# Fitting a three-helix binder to a DUF2730 family protein

The target is a DUF2730 family protein from Gammaproteobacteria, and the binder is a 68-residue minibinder. Structures and binding outcomes alike come from a structure prediction model's reading of the interface; none is measured.

Target sequence: MLEALDFIQRHWAIVVTVGGAVWTYFWLTMDSKYARKSDVADLRKAIETNEKSLSEVKGELRHLPTSKEVADLRLLMTEMKGKTDVLNTNIGSLNHQVKLLIEKEVNKE

Starting binder sequence: SREELIARLKAQVEALDRLERNADDPDVRENLRLQKKINEALIELLETGEESVRDVREPLREYLEFLS

Predicted structure:
């Protein structure tokens, strides 16, 4: 008992450093996970808003004379919508799988 | 209306800028940065018309390459 207390007092800097590192790691891990989930939700909303905006701008392009450059632009807008729809779906599927995995871990016997 | 669309795009640029600065994931941050560039180019297109069509194609291609 006395030797254990003496060891702690002599090595207080080590104990504080290790404890601090563990605390920092845990905090960074939790903060990163929450920030990542929030980042993904914000990204999905931004994608949906941009797709709506793109569709509206594409409608405004109808008032311009048709040219090769305008046609190329319309094609790029259509391609962007297709790729972002897939991305948004994939993000949603991944979030669902992570949620199921977390629930499975919590429900372990 | 065209003016309403421009105002919404300007608001979206500000929102994207805020989200970009606050994002921790570098891939999410880059996605938001590229979306912001696209919206800025769309605003210019609506304000100046056909002369800016070329300027909108570049950010769109960059974004598509990023997603591939």
């Amino acid at each position: 008992m006395l030797e254990a207390l003496d060891f702690i007092q002599r090595h207080w800097a080590i104990v504080v450093t290790v404890g601090g590192a563990v605390w920092t790691y845990f905090w960074l891990t939790m903060d990163s996970k929450y920030a990542r989930k929030s980042d993904v939700a914000d990204l999905r909303k931004a994608i949906e808003t941009n797709e709506k905006s793109l569709s509206e701008v594409k409608g405004e392009l109808r008032h311009l004379p048709t040219s090769k450059e305008v046609a190329d632009l319309r094609l790029l807008m259509t391609e962007m919508k297709g790729k972002t729809d897939v991305l948004n779906t994939n993000i949603g599927s991944l979030n669902h799988q992570v949620k199921l995995l977390i629930e499975k871990e919590v429900n372990k016997e | 209306s065209r003016e309403e669309l421009i105002a919404r795009l300007k608001a979206q640029v500000e929102a994207l800028d805020r989200l970009e600065r606050n994002a921790d994931d570098p891939d999410v941050r880059e996605n938001l940065r590229l979306q912001k560039k696209i919206n800025e180019a769309l605003i210019e297109l609506l304000e100046t018309g056909e002369e800016s069509v070329r300027d909108v194609r570049e950010p769109l291609r960059e974004y598509l390459e990023f997603l591939s």

The binder is three helices that sit along two target helices joined by a short loop at L64 and P65. Its helices 1 and 2 face the first target helix: L5 rests on E56 and V57, Q12 on T49, L19 on D42, V28 on D39 and L43, and L42 on V57. R8 forms a salt bridge with E56, and N39 hydrogen-bonds to N50. Helix 3 faces the second target helix, where V53, V56, R57, L60 and L64 lie over a stripe that includes V70, L73, L76 and M80. In the loop between helices 1 and 2, the backbones of D24 and D25 hydrogen-bond to the target's D39.

Each mutant below is built on the parent sequence, meaning the best design so far.

## Trial 1: V28A + L32A + Q35V

All three positions are on helix 2. In the parent sequence V28 covers the target's D39 and L43, L32 also rests on L43, and Q35 lies against A46 and N50. Classify the effect of V28A + L32A + Q35V on interface affinity: enhancing, neutral or detrimental?

Detrimental, and by a large margin, on the model's prediction. The parent sequence stays. The mutant has no reliable placement on the target, so no new contacts can be read. Two of the swaps shrink greasy side chains near L43, which may weaken the grip there, but the trial cannot separate the three.

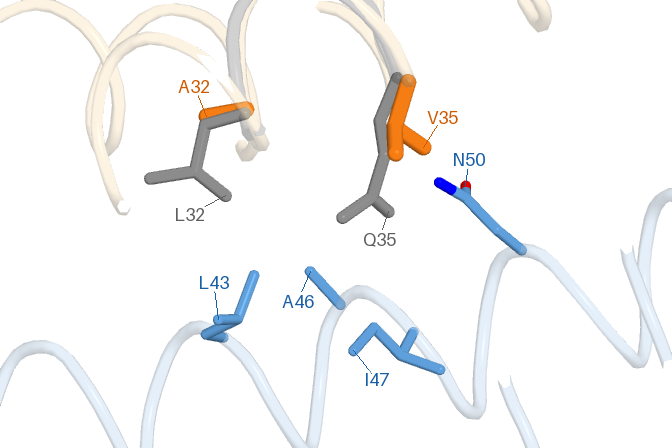
Q35V and L32A in orange, with the old side chains in gray and the target's L43, A46, I47 and N50 in blue; the variant is laid onto the earlier design's pose. Throughout, dashed lines are the polar contacts of just the one model drawn; the text follows the consensus of the predictions, so the two can differ.

## Trial 2: L46Q

L46, near the end of helix 2, rests on the target's E60. How does the L46Q mutant stack up against the parent sequence on predicted binding?

Roughly level, so the parent sequence is kept. Q46 only grazes V57 and E60. The old leucine's one firm neighbor was a charged residue, so a polar side chain probably gives up little here.

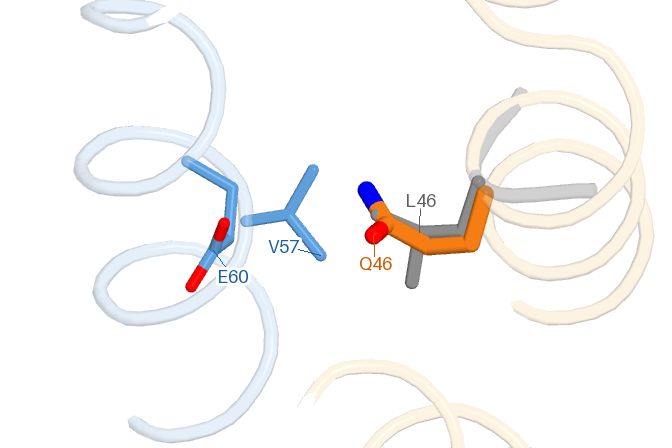
Close-up of L46Q beside the target's V57 and E60.

## Trial 3: R57Y

R57, in the middle of helix 3, lies over the target's E69, D72, L73 and L76 and forms a salt bridge with D72. Does the R57Y mutant lose or gain predicted affinity relative to the parent sequence?

Neither, as far as the prediction shows, and the parent sequence stays. Y57 keeps all four neighbors, and its side chain hydrogen-bonds to the backbone of E69. The salt bridge is gone, and L60 loses its contact with L76. These gains and losses may simply cancel.

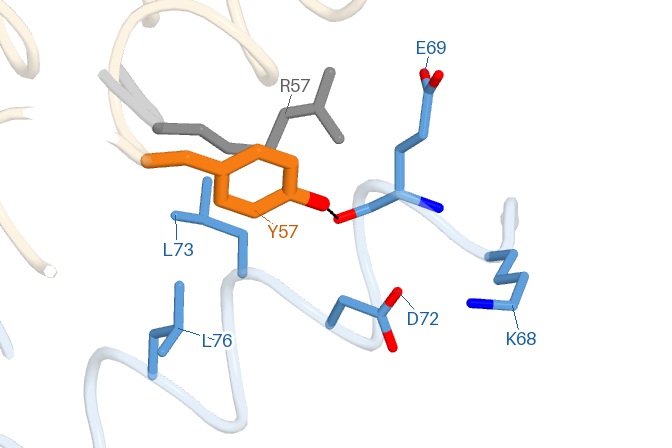
Close-up of R57Y with the target's K68, E69, D72, L73 and L76.

## Trial 4: L9P + I38Y + E50L

L9 on helix 1 lightly touches the target's S53 and V57. I38 on helix 2 rests on M80. E50, at the start of helix 3, skims L64, P65 and S67. Is the expected effect of L9P + I38Y + E50L on affinity enhancing, neutral or detrimental?

Strongly detrimental, so the parent sequence carries on. The model finds no dependable pose. Proline commonly disrupts a helix, which makes L9P a plausible contributor, though nothing here isolates it from the other two.

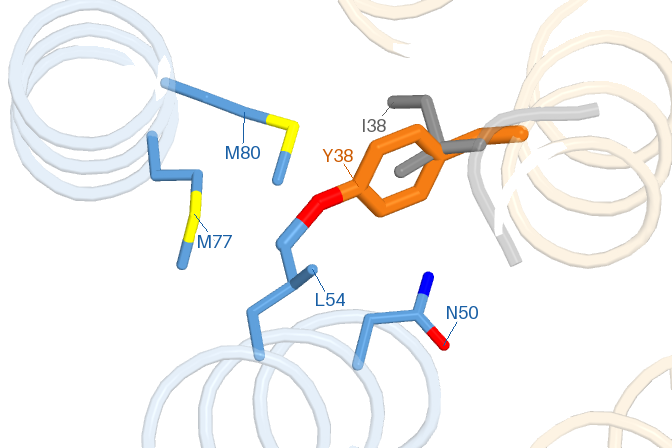
Close-up of I38Y with the target's N50, L54, M77 and M80.

## Trial 5: L9F

This time L9 changes alone, from its light contact with the target's S53 and V57. Where does the L9F mutant stand against the parent sequence on predicted binding?

Far behind it; the parent sequence is unchanged. The binder's placement becomes uncertain, so F9 has no contacts to report. The likely reason is size: phenylalanine is bulkier than leucine and may not fit the same space.

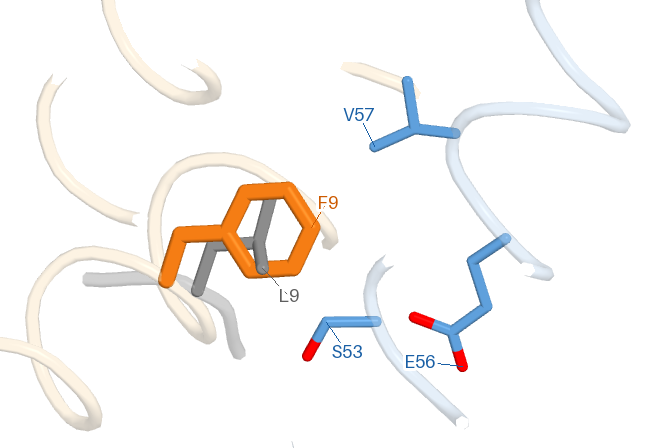
Close-up of L9F with the target's S53, E56 and V57.

## Trial 6: Q12N + R61Q + L67M

Q12 on helix 1 lies against the target's T49. On helix 3, R61 rests on L76 and L67 on K83. Would the Q12N + R61Q + L67M mutant be expected to lose or gain affinity relative to the parent sequence?

It loses a great deal in the prediction, and the parent sequence stays. No trustworthy pose remains. Asparagine is shorter than glutamine and may reach T49 less well, but any of the three swaps could be responsible.

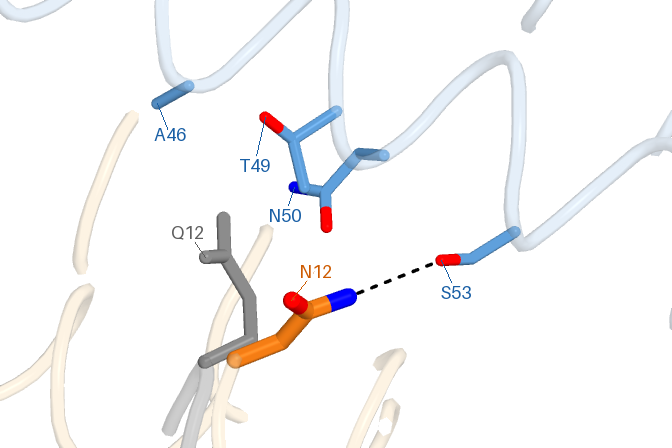
Close-up of Q12N with the target's A46, T49, N50 and S53.

## Trial 7: A23H + N39H + V53Y

A23, in the loop before helix 2, only skims the target's D39. N39 on helix 2 hydrogen-bonds to N50. V53 on helix 3 fits against E69, V70 and L73. Classify the predicted effect of A23H + N39H + V53Y: enhancing, neutral or detrimental?

Detrimental, again by a wide margin, so the parent sequence is retained. The model cannot settle the mutant on the target. All three new side chains are larger than the old ones, so crowding is a reasonable guess, without saying where.

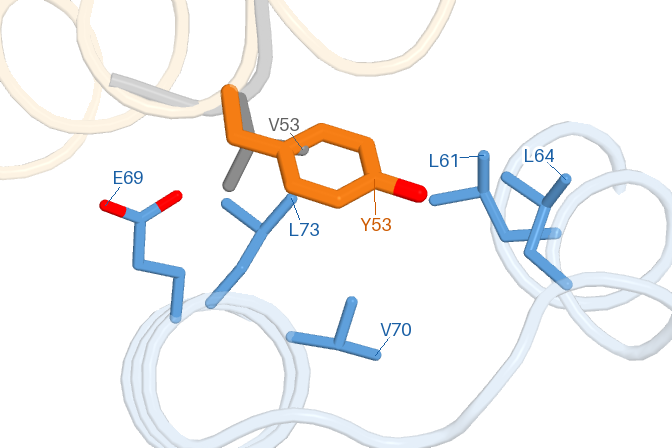
Close-up of V53Y with the target's L61, L64, E69, V70 and L73.

## Trial 8: L9V + L45M + R57F

L9 grazes the target's S53 and V57, and L45 on helix 2 grazes V57, L61 and L73. R57 covers E69, D72, L73 and L76, with its salt bridge to D72. How does the L9V + L45M + R57F mutant compare with the parent sequence on predicted binding?

It falls behind, though less drastically than the mutants that lose their pose, and the parent sequence stays. V9 has no lasting target contact, M45 now rests on L61 and L73, and F57 keeps R57's four neighbors without the salt bridge. The shorter valine and the lost charge pairing are both possible causes; the trial does not choose between them.

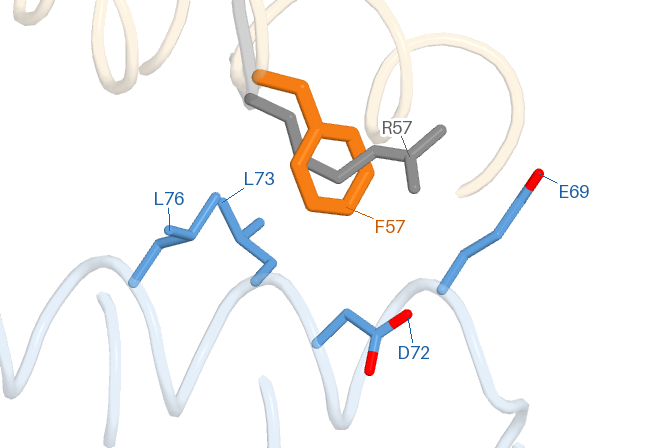
Close-up of R57F with the target's E69, D72, L73 and L76.

## Trial 9: D25N + N31R + L45I

The backbone of D25, in the loop, hydrogen-bonds to the target's D39. N31 on helix 2 rests on L43, and L45 brushes V57, L61 and L73. Does the D25N + N31R + L45I mutant gain or lose affinity in the prediction?

It loses heavily, leaving the parent sequence in place. No pose can be relied on. N31R puts a long, charged side chain near greasy L43, a doubtful match, but its share of the loss is unknown.

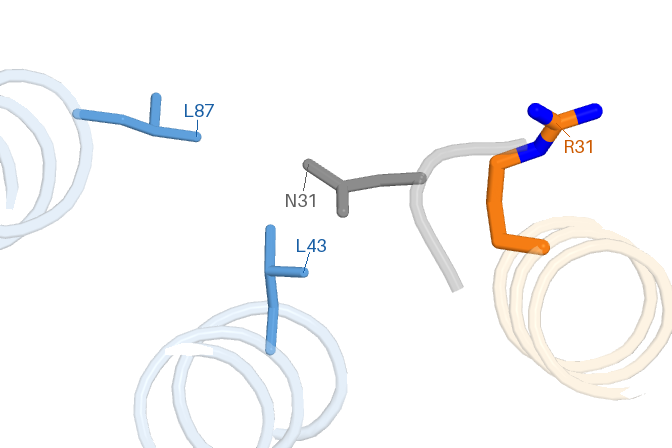
Close-up of N31R with the target's L43 and L87, the variant laid onto the earlier design's pose.

## Trial 10: E50I

E50 lightly touches the target's L64, P65 and S67. Taken alone, is E50I predicted to be enhancing, neutral or detrimental?

Detrimental, so the parent sequence holds. Yet I50 rests on V70, and Q12 gains a hydrogen bond to S53. The contacts do not explain the drop.

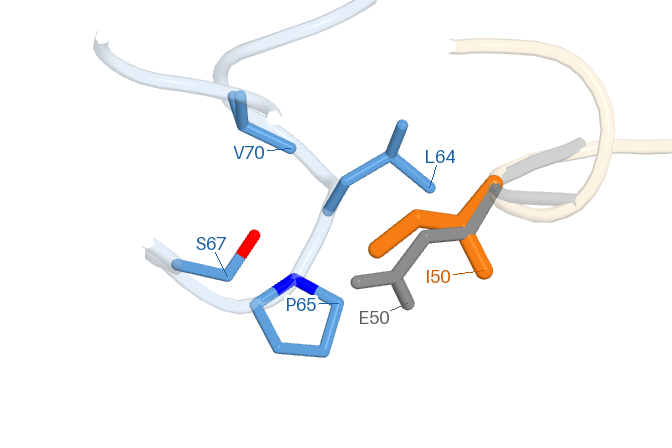
Close-up of E50I with the target's L64, P65, S67 and V70.

## Trial 11: R8Q

R8 on helix 1 forms a salt bridge with the target's E56. How does the R8Q mutant rank beside the parent sequence on predicted binding?

About level, and the parent sequence is kept. Q8 is neutral and only skims E56. The salt bridge therefore seems to add little in this model.

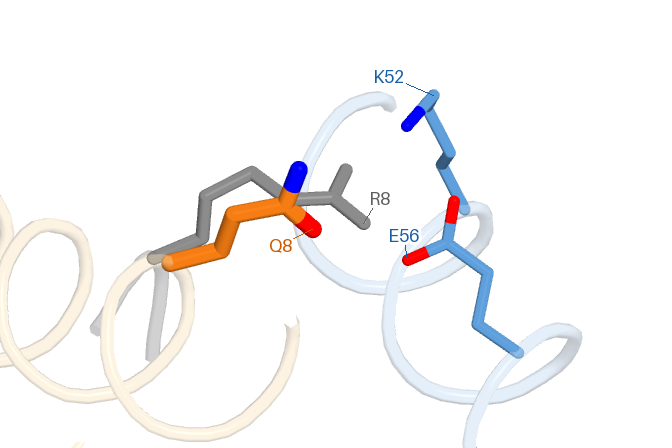
Close-up of R8Q with the target's K52 and E56.

## Trial 12: L16N + N31R + R61Q

L16 on helix 1 has a light touch on the target's A46. N31 rests on L43, and R61 on L76. Is the L16N + N31R + R61Q mutant expected to gain or lose affinity relative to the parent sequence?

It loses affinity, by a large predicted margin, and the parent sequence remains. The pose is not dependable. L16N trades a greasy side chain for a polar one, which may hurt, but N31R and R61Q are equally open to suspicion.

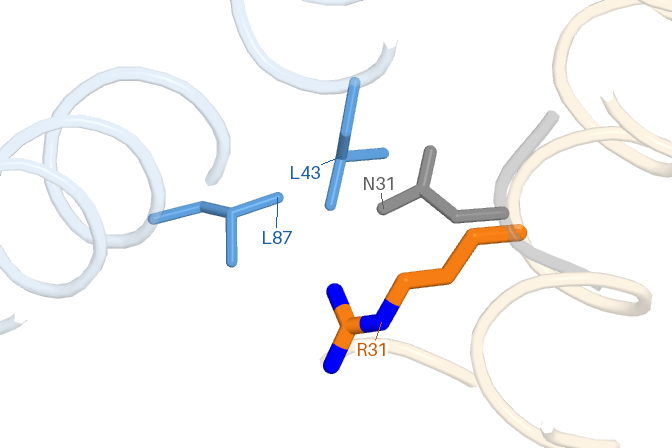
Close-up of N31R with the target's L43 and L87.

## Trial 13: E50S

E50 is again the only position changed, starting from its slight contact with the target's L64, P65 and S67. Should E50S be classed as enhancing, neutral or detrimental to predicted affinity?

Neutral, so the parent sequence stays. S50 rests on L64. A small polar side chain appears to do as well here as the charged one.

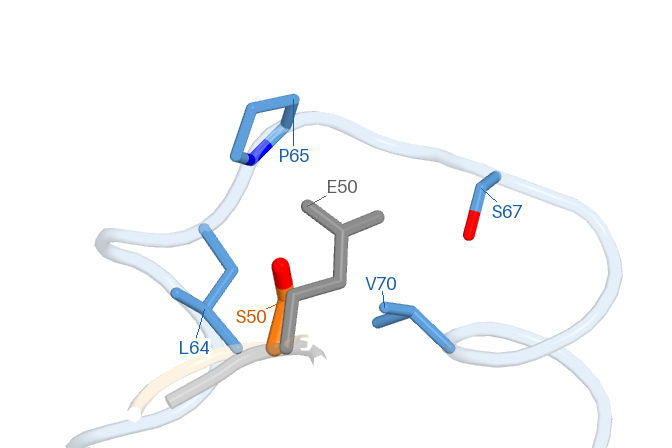
Close-up of E50S with the target's L64, P65, S67 and V70.

## Trial 14: L5A

L5, near the start of helix 1, rests on the target's E56 and V57. Where does the L5A mutant land against the parent sequence on predicted binding?

Behind it, and the parent sequence is unchanged. A5 keeps no stable contact with the target, and a new hydrogen bond from Q12 to S53 does not make up for that. Alanine is probably too small to cover V57.

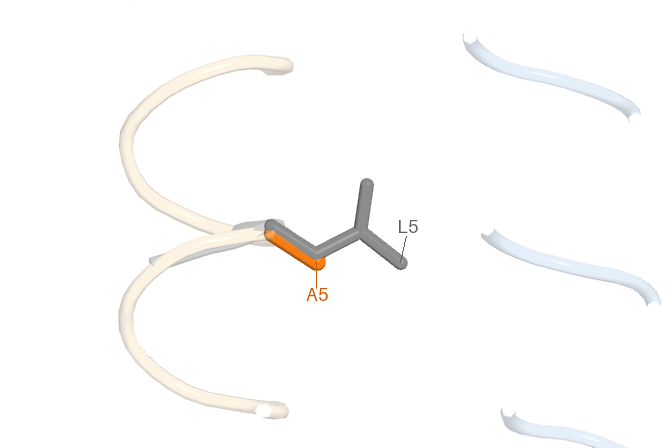
Close-up of L5A, the old binder laid onto the new pose, with no target residue close enough to be drawn.

## Trial 15: L5N + D25E + L67F

L5 covers the target's E56 and V57, D25 hydrogen-bonds to D39 through its backbone, and L67 rests on K83. Does the L5N + D25E + L67F mutant lose or gain predicted affinity?

It loses much of it, so the parent sequence stands. The model offers no firm pose. Polar asparagine is a poor partner for V57, a likely but unproven part of the loss.

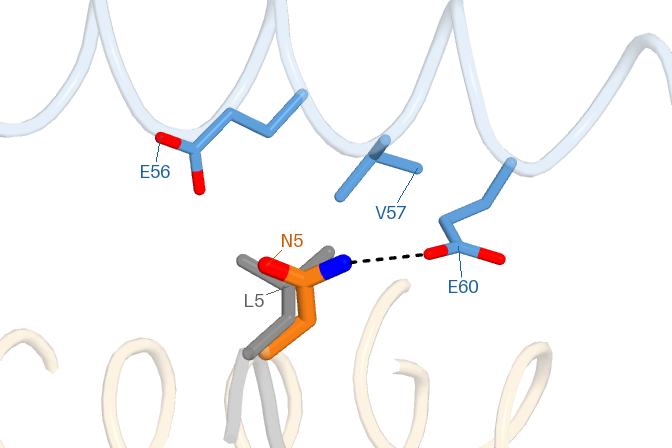
Close-up of L5N with the target's E56, V57 and E60.

## Trial 16: L42M

L42 on helix 2 lies against the target's V57. What is the predicted effect of L42M: enhancing, neutral or detrimental?

Enhancing, and L42M joins the parent sequence. M42 reaches L54 as well as V57, and Q12 gains a hydrogen bond to S53. Methionine's long, flexible, greasy side chain probably suits this pair.

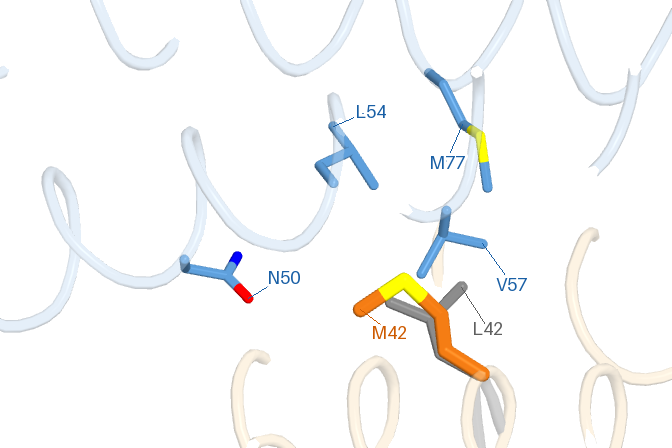
Close-up of L42M with the target's N50, L54, V57 and M77.

## Trial 17: R57I

In the new parent sequence R57 lies over the target's D72, L73 and L76 and keeps its salt bridge with D72. How does the R57I mutant stack up on predicted binding?

Ahead of it, so R57I is carried forward beside L42M. I57 rests on L73 and L76 and gives up the salt bridge, while E50 now rests on P65. A greasy side chain likely matches the two leucines better than a charged one.

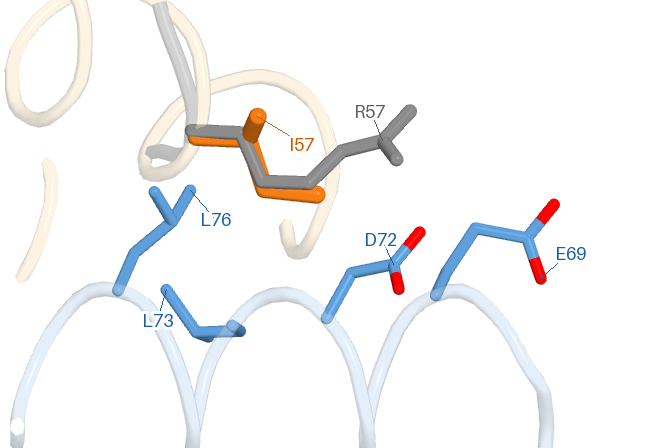
Close-up of R57I with the target's E69, D72, L73 and L76.

## Trial 18: L5V + D25G + N31K

L5 still covers the target's E56 and V57, D25 now only grazes D39, and N31 rests on L43. Would the L5V + D25G + N31K mutant be predicted to gain or lose affinity?

It loses affinity, and by a lot; the parent sequence keeps L42M and R57I only. No clear pose survives. Glycine loosens a backbone, and that may matter in this loop, but the three swaps cannot be told apart.

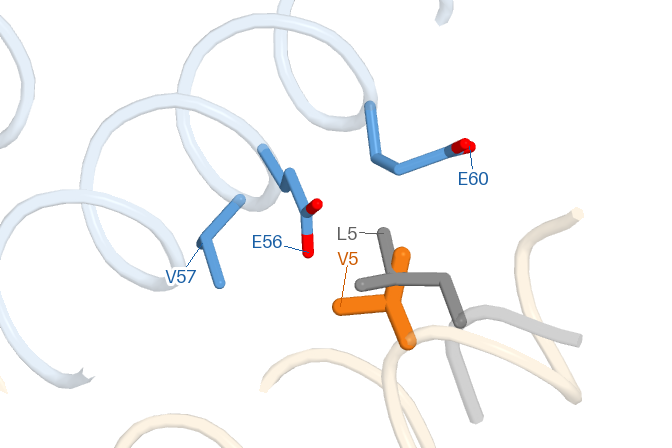
Close-up of L5V with the target's E56, V57 and E60.

## Trial 19: D24E + N31H + Q35I

The backbone of D24 hydrogen-bonds to the target's D39, while its charge sits close to that like-charged residue. N31 rests on L43, and Q35 skims L43, A46, I47 and N50. Is D24E + N31H + Q35I predicted to be enhancing, neutral or detrimental?

Enhancing, and all three swaps are carried forward. E24 keeps the backbone hydrogen bond without the close like charge, H31 still rests on L43, and I35 settles on N50. M42 also reaches S53, although L32, I38 and Y63 each lose a contact. Easing the repulsion at D39 may help, but credit belongs to the set.

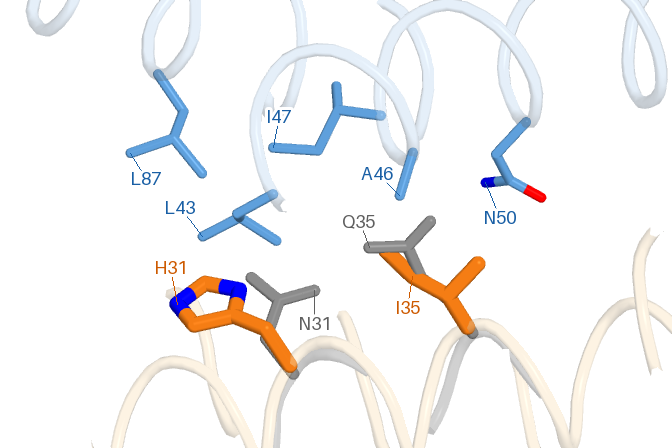
Close-up of Q35I and N31H with the target's L43, A46, I47, N50 and L87.

## The design at the end

The overall best is the mutant from trial 19, which carries L42M + R57I + D24E + N31H + Q35I. It is predicted to bind far better than the starting design, with a confidently modelled interface.

Final binder sequence: SREELIARLKAQVEALDRLERNAEDPDVREHLRLIKKINEAMIELLETGEESVRDVIEPLREYLEFLS

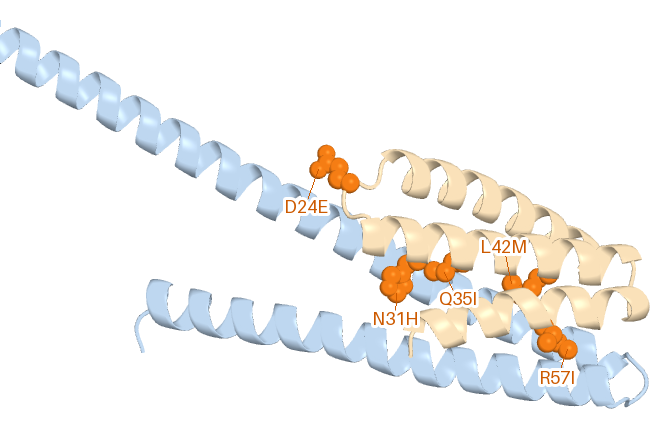
The whole final complex, target in pale blue and binder in pale orange, with the side chains that differ from the start as orange spheres.

## What this target wants from a binder

The predictions favor greasy side chains over the target's greasy stripes. On helix 1, position 5 should stay leucine: alanine alone is worse, and asparagine and valine appear only in failed sets. Position 9 also favors leucine, since phenylalanine alone fails badly. On helix 2, position 42 favors methionine, facing L54 and V57. On helix 3, position 57 favors isoleucine over L73 and L76. Tyrosine there is merely level, and phenylalanine was tried only in a weaker set, so greasiness alone is not the whole rule.

Some polar positions look tolerant. Losing the charge at position 8, or the leucine at position 46, costs little. Position 50 accepts glutamate or serine but does worse with isoleucine.

Around D39 and L43, the evidence comes only from combined swaps. Glutamate at 24, histidine at 31 and isoleucine at 35 work as a set, while every set with arginine or lysine at 31, or with a changed D25, fails. Caution is sensible there, and those swaps deserve testing one at a time.